Scientist: The target is peptide deformylase from Hyphomicrobiales: MELHYLTPQIRTATKNGKAARKVLGEDLARSFHSLIADMRGAMFLGEVPGKPIVQETGGTIWLNYPLGVSAVLEVEPIGAGDVDGNNWPNVHRVKILRILNNGAVLA

The starting nanobody, numbered sequentially along its chain, is: QVQLQESGGGLVQAGGSLRLSCAASGSSLRNPLMGWYRQAPGKQREFVAISLGDWIFYAGSVKGRFTISRDNAKNTVYLQMNSLEPEDTAVYYCNVMVFLKQYWGQGTQVTVSA

Colleague: All structures and outcomes here are computed predictions, not measurements.

Scientist: The binder's L52, in CDR2, rests against target I53, Q55 and N64. Is L52P better, worse or a tie?

Colleague: Far worse, by prediction, with no reliable bound arrangement. Proline probably both removes leucine's packing and distorts the backbone. The starting design remains the parent, the sequence that each mutant builds on and is compared with.

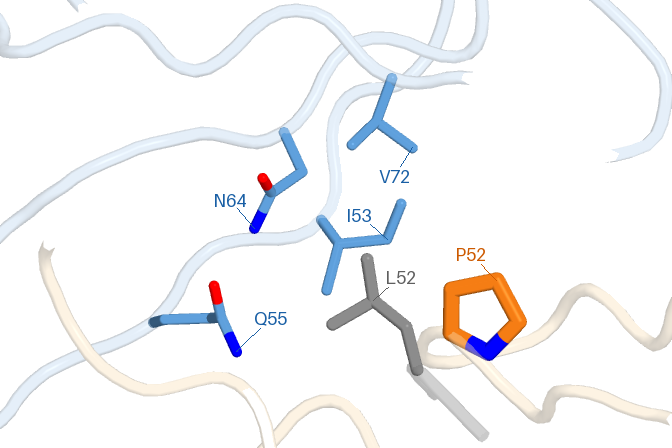
L52P beside target I53, Q55, N64 and V72, with the old side chain gray, the new one orange and target residues blue. In every panel, a dashed line is a polar contact in that particular model; the text goes by what most predictions agree on, which may be fewer bonds.

Scientist: P32, in CDR1, only grazes target Q55. How does P32A compare with the parent?

Colleague: It probably underperforms, and its placement is uncertain. So little contact hardly explains that; perhaps this proline holds CDR1 in shape. P32 stays.

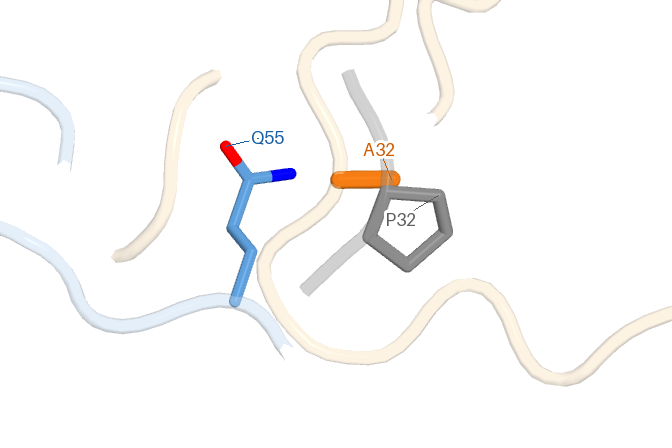
P32A beside target Q55.

Scientist: The binder's F57, in CDR2, lies against target V69 and S70. Is binding up, down or flat after F57T?

Colleague: Predicted up. Threonine hydrogen-bonds to target N102, suggesting that this partly polar spot suits a small hydroxyl-bearing side chain better than a ring. This mutant becomes the parent.

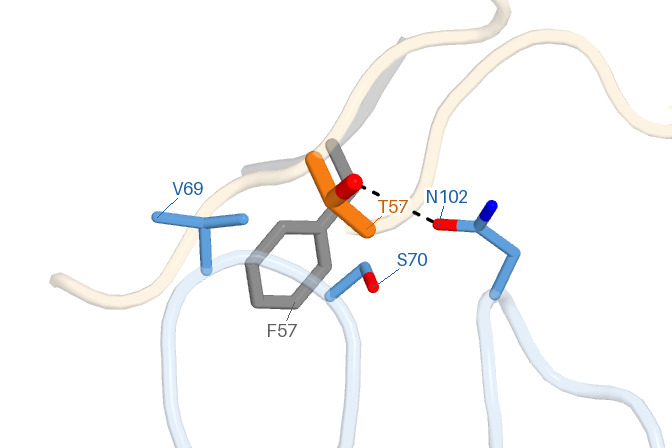
F57T beside target V69, S70 and N102.

Scientist: In CDR3, M97 brushes target Q55, E74, R98, L100 and G103, while F99 packs against target T60, W62 and E76. What is the verdict on M97R+F99Y?

Colleague: Predicted better, and both carry forward. Tyrosine keeps the ring's packing and adds a hydrogen bond to target E76. Arginine hydrogen-bonds to the backbone of target G103, though it also nears the like charge of target R98. Either substitution could account for the gain.

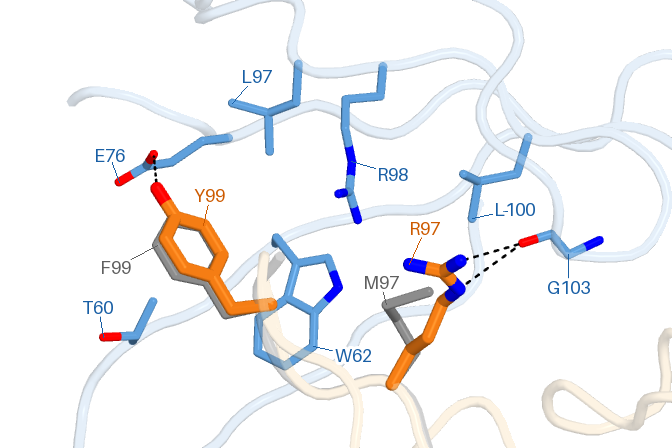
M97R+F99Y beside target T60, W62, E76, R98 and G103.

Scientist: The binder's T57 hydrogen-bonds to target N102, and its L100, in CDR3, touches target L6 and R98. How does T57D+L100Q compare?

Colleague: It probably falls far short of the parent, with no dependable placement. Aspartate may be costly to shield from water, or glutamine may spoil a nonpolar contact. The two can't be separated, and neither is kept.

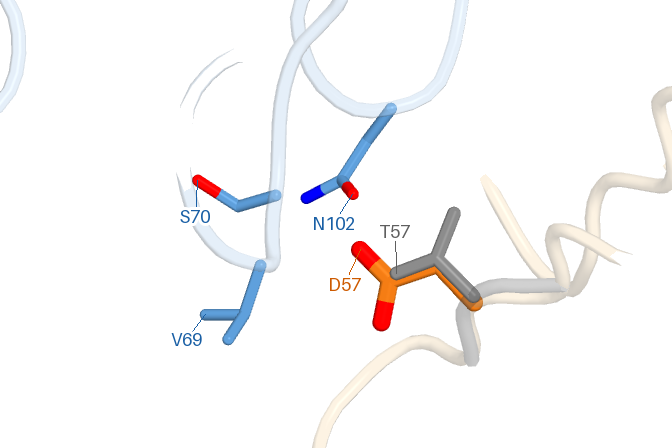
T57D beside target V69, S70 and N102.

Scientist: Back to L52, against target I53, Q55 and N64. Which way does binding go with L52M?

Colleague: Flat, in the prediction. Methionine keeps those partners and reaches target V72, while the binder's W55 trades target V69 for I53. A flexible nonpolar chain seems an adequate stand-in for leucine. Ties leave the parent unchanged.

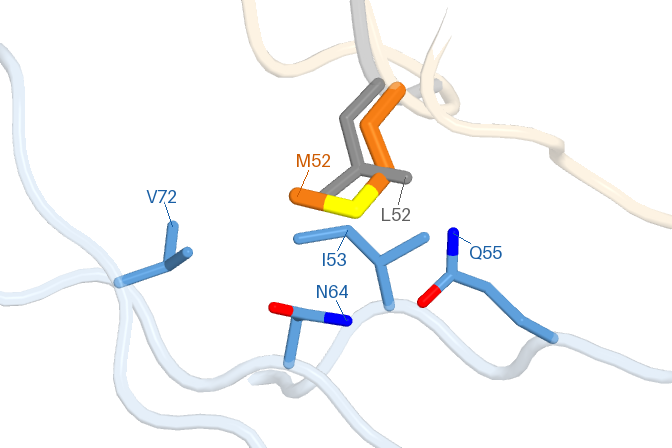
L52M beside target I53, Q55, N64 and V72.

Scientist: The binder's V98, in CDR3, sits against the target's T57. Better, worse or a tie for V98G?

Colleague: Predicted worse, so valine stays. Glycine only skims target T57 and W62. The binder's Y99 picks up contact with target T57, but in CDR1, S28 loses its hydrogen bond to that residue and N31 loses its bond to the backbone of target V54. Valine may help seat both loops.

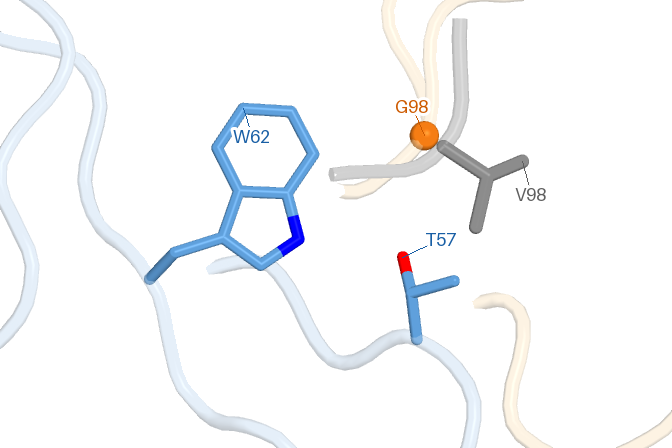
V98G beside target T57 and W62.

Scientist: Y99 packs against target T60, W62 and E76 and hydrogen-bonds to that glutamate. How does the reversion Y99F compare?

Colleague: It probably matches the parent, which keeps tyrosine. The packing survives without the hydrogen bond, so the hydroxyl seems dispensable. That points to M97R as the main source of the earlier joint gain.

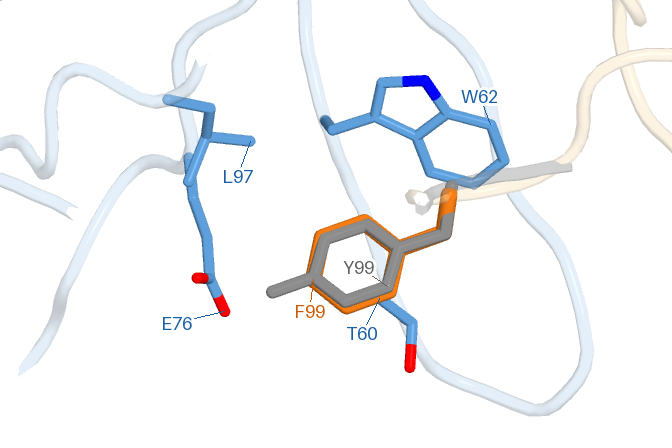
Y99F beside target T60, W62, E76 and L97.

Scientist: S27, in CDR1, has only marginal contact with the target's T57. Up, down or flat after S27A?

Colleague: Predicted up, making this the new parent. Alanine's contact is just as marginal, so the contacts don't explain the gain.

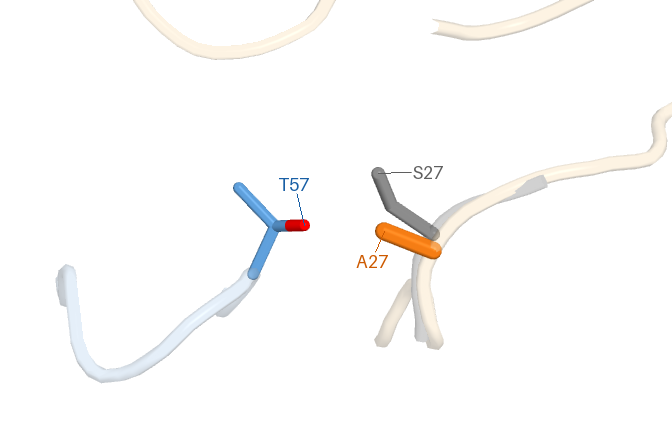
S27A beside target T57.

Scientist: N31 touches target I53 and hydrogen-bonds to the V54 backbone and, through its own backbone, to Q55. Y99 lies against target T60, W62 and E76. What is the call on N31I+Y99E?

Colleague: Predicted far worse, with no credible bound arrangement, so both are dropped. Isoleucine cannot make asparagine's side-chain hydrogen bond, and glutamate replaces a ring with negative charge near target E76. Either could be responsible.

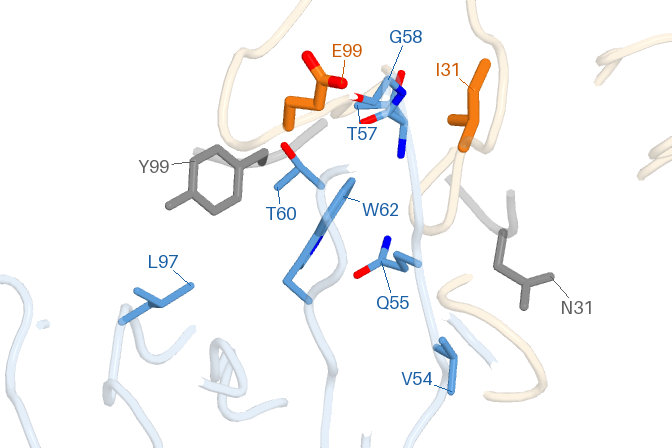
N31I+Y99E laid onto the parent's pose, beside target V54, Q55, T60 and W62.

Scientist: The backbone of S28 hydrogen-bonds to the target's T57. The binder's own T57 now touches target S70 and hydrogen-bonds to N102 and the V69 backbone. How does S28G+T57S compare?

Colleague: It probably equals the parent and is set aside. Serine keeps only the N102 bond, and the binder's I50 loses contact with that residue. G28 loses its hydrogen bond, but the binder's A27 gains a backbone bond to target G58, which may compensate.

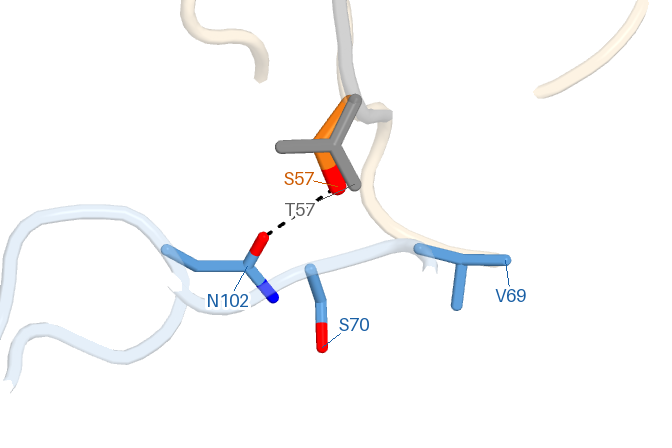
T57S beside target V69, S70 and N102.

Scientist: L33, in CDR1, lightly touches target Q55 and L100. Paired with the same serine substitution, as L33M+T57S, where does binding go?

Colleague: Predicted flat, so the parent stands. Methionine settles against the target's L100, and serine keeps the bonds to target V69 and N102, suggesting that the hydroxyl matters more than threonine's methyl. The binder's R97 swaps a salt bridge with target E74, present in this parent, for the G103 backbone bond, so that bridge may be replaceable.

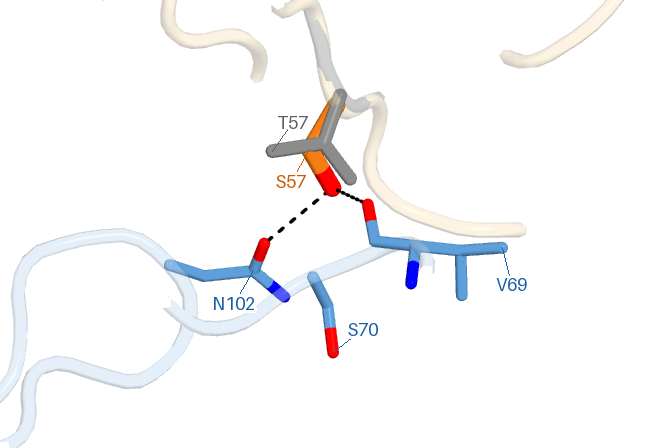
T57S beside target V69, S70 and N102.

Scientist: I56, in CDR2, just reaches target V69. Is I56T better, worse or a tie?

Colleague: A predicted tie, and isoleucine stays. Threonine has the same faint contact, so this position probably contributes little to the interface.

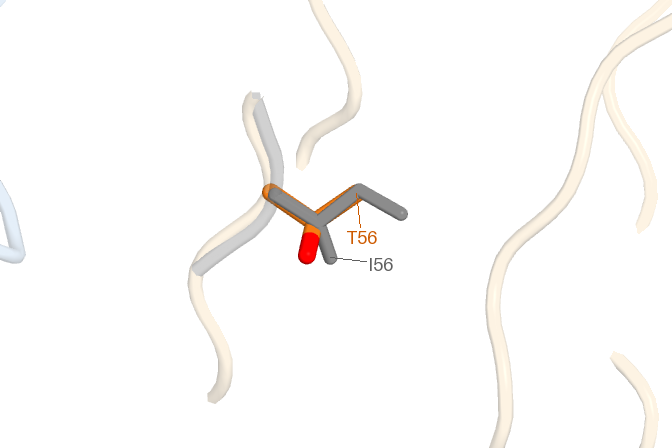
I56T, with no target residue close enough to draw.

Scientist: How does L52F, at the leucine against target I53, Q55 and N64, compare with the parent?

Colleague: It probably does far worse and is discarded. Phenylalanine touches the same residues as methionine did, including target V72, but the binder's W55 loses target P66 and R97 loses the E74 bridge. A rigid ring may push neighbors out of place where a flexible chain can adapt.

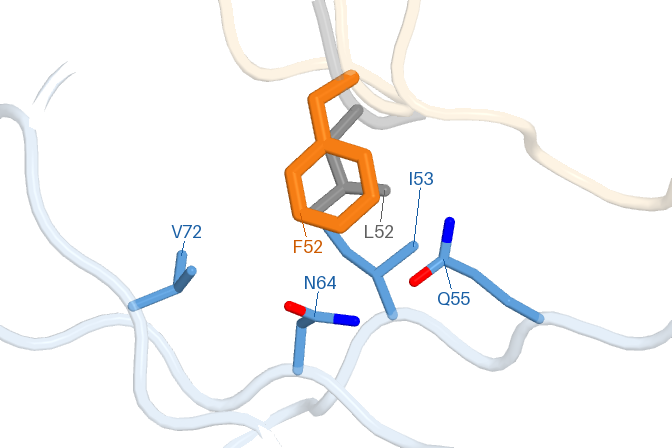
L52F beside target I53, Q55, N64 and V72.

Scientist: D54, in CDR2, has no consistent target contact, and Y99 has its ring against target T60, W62 and E76. Up, down or flat with D54S+Y99R?

Colleague: Predicted sharply down, so neither stays. Serine also makes no lasting contact. Arginine forms a salt bridge with target E76 and still touches W62, but loses T60, and the binder's L100 loses target L97. Charge pairing may be a poor trade for the ring, though D54S could also affect the loop's shape.

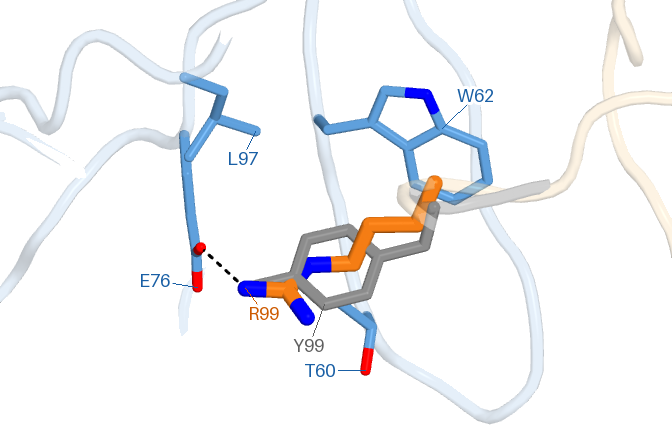
Y99R beside target T60, W62, E76 and L97.

Scientist: Take N31 again, bonded to the target strand at V54 and Q55, together with that tyrosine. What is the verdict on N31M+Y99V?

Colleague: Predicted far worse, with no trustworthy placement; the parent stands. Methionine lacks asparagine's amide, and valine is probably too short to cover the tyrosine's patch. Their effects can't be told apart.

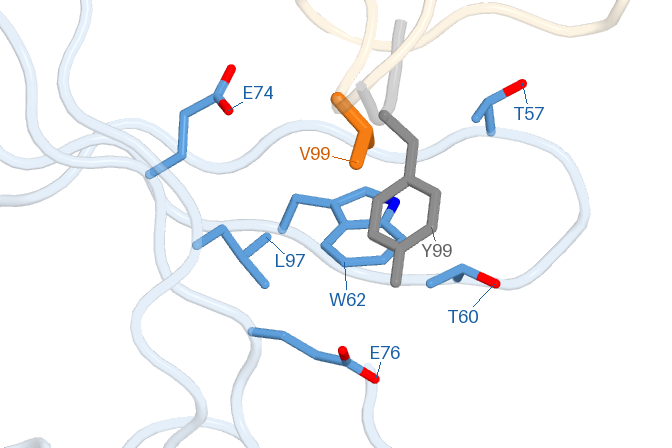
Y99V beside target T60, W62, E74 and E76.

Scientist: How does Y99M alone compare, replacing the ring that spans target T60, W62 and E76?

Colleague: It probably underperforms by a wide margin, so tyrosine stays. Methionine touches target T57, T60 and W62 but not E76, and the binder's L100 again loses target L97. Since phenylalanine is tolerated, this site appears to need a flat aromatic ring rather than just a nonpolar side chain.

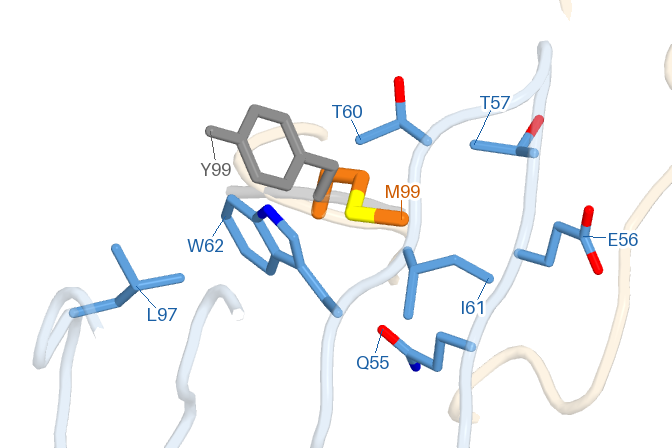
Y99M beside target T57, T60 and W62.

Scientist: L29, in CDR1, grazes target E56 and T57, while the binder's T57 bonds to target V69 and N102. Which way does binding move with L29G+T57M?

Colleague: Predicted steeply down, and both are dropped. Methionine lies against target S70 and N102 without hydrogen bonds, while the binder's I50 loses N102 and its W55 loses target P66. That fits a preference for a small hydroxyl-bearing residue, but glycine, though its faint contacts persist, might also loosen CDR1.

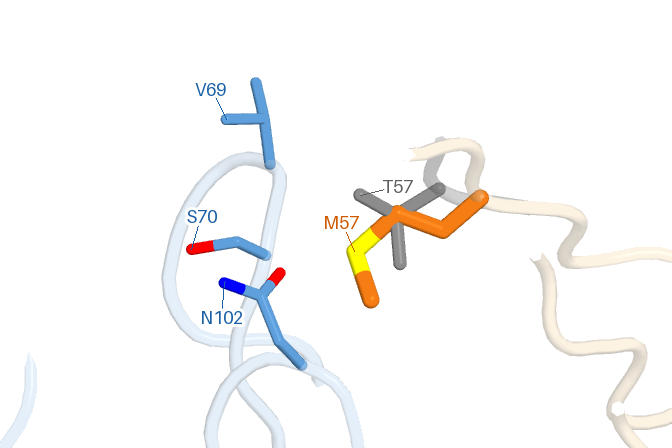
T57M beside target V69, S70 and N102.

Scientist: K101, in CDR3, makes no sustained target contact. Better, worse or a tie for K101E?

Colleague: A predicted tie, so lysine stays. Glutamate doesn't engage the target either, which is probably why reversing the charge matters so little.

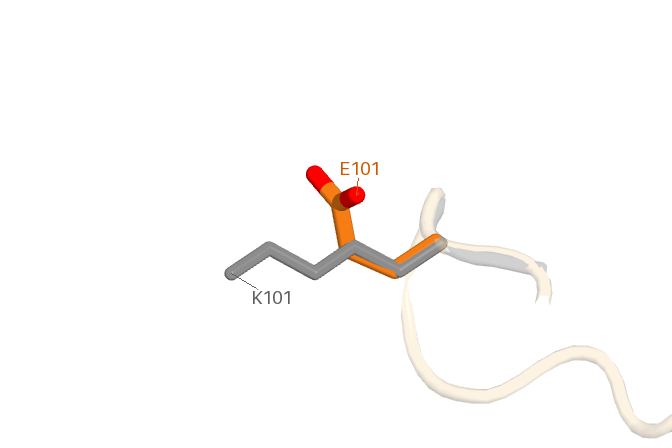
K101E, with no target residue close enough to draw.

Scientist: Which design comes out best overall?

Colleague: The one carrying S27A+F57T+M97R+F99Y, predicted to be far better than the start, with a confidently modelled interface. Its sequence is: QVQLQESGGGLVQAGGSLRLSCAASGASLRNPLMGWYRQAPGKQREFVAISLGDWITYAGSVKGRFTISRDNAKNTVYLQMNSLEPEDTAVYYCNVRVYLKQYWGQGTQVTVSA

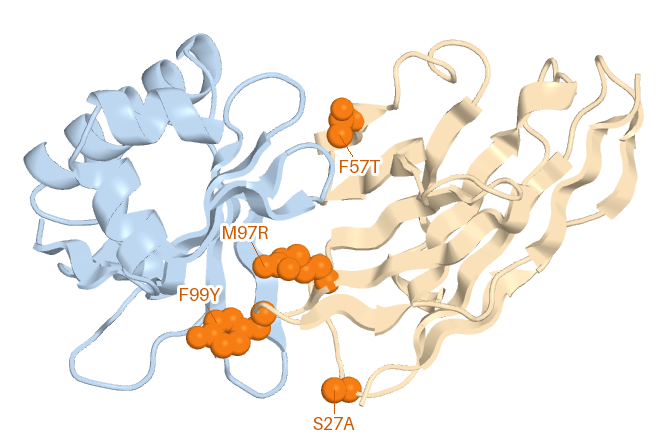
The final complex, with the target pale blue, the binder pale orange and side chains that differ from the start as orange spheres.

Scientist: What does this target want from a binder?

Colleague: The predictions favor three loops working together on a surface made largely of strands. In CDR3, they favor tyrosine or phenylalanine at 99, against target T60, W62 and E76, and valine at 98, against target T57 and W62. Arginine suits 97, where it can reach target E74 or the G103 backbone, and the binder's L100 covers target L6 and L97.

In CDR2, they favor leucine or methionine at 52, against target I53, Q55 and N64, and threonine or probably serine at 57, bonding to target N102. The binder's W55 spreads over target P66 and V69 through V72, though it is never varied.

In CDR1, S28, R30 and N31 hydrogen-bond along target V54 through T57, and the predictions favor alanine at 27 and proline at 32. Binder positions 56 and 101 look tolerant.

The predictions argue against proline or phenylalanine at 52, glycine at 98 and losing the ring at 99. Nonpolar residues at 31, aspartate or methionine at 57 and glutamine at 100 are also suspect, though each appears only alongside another substitution.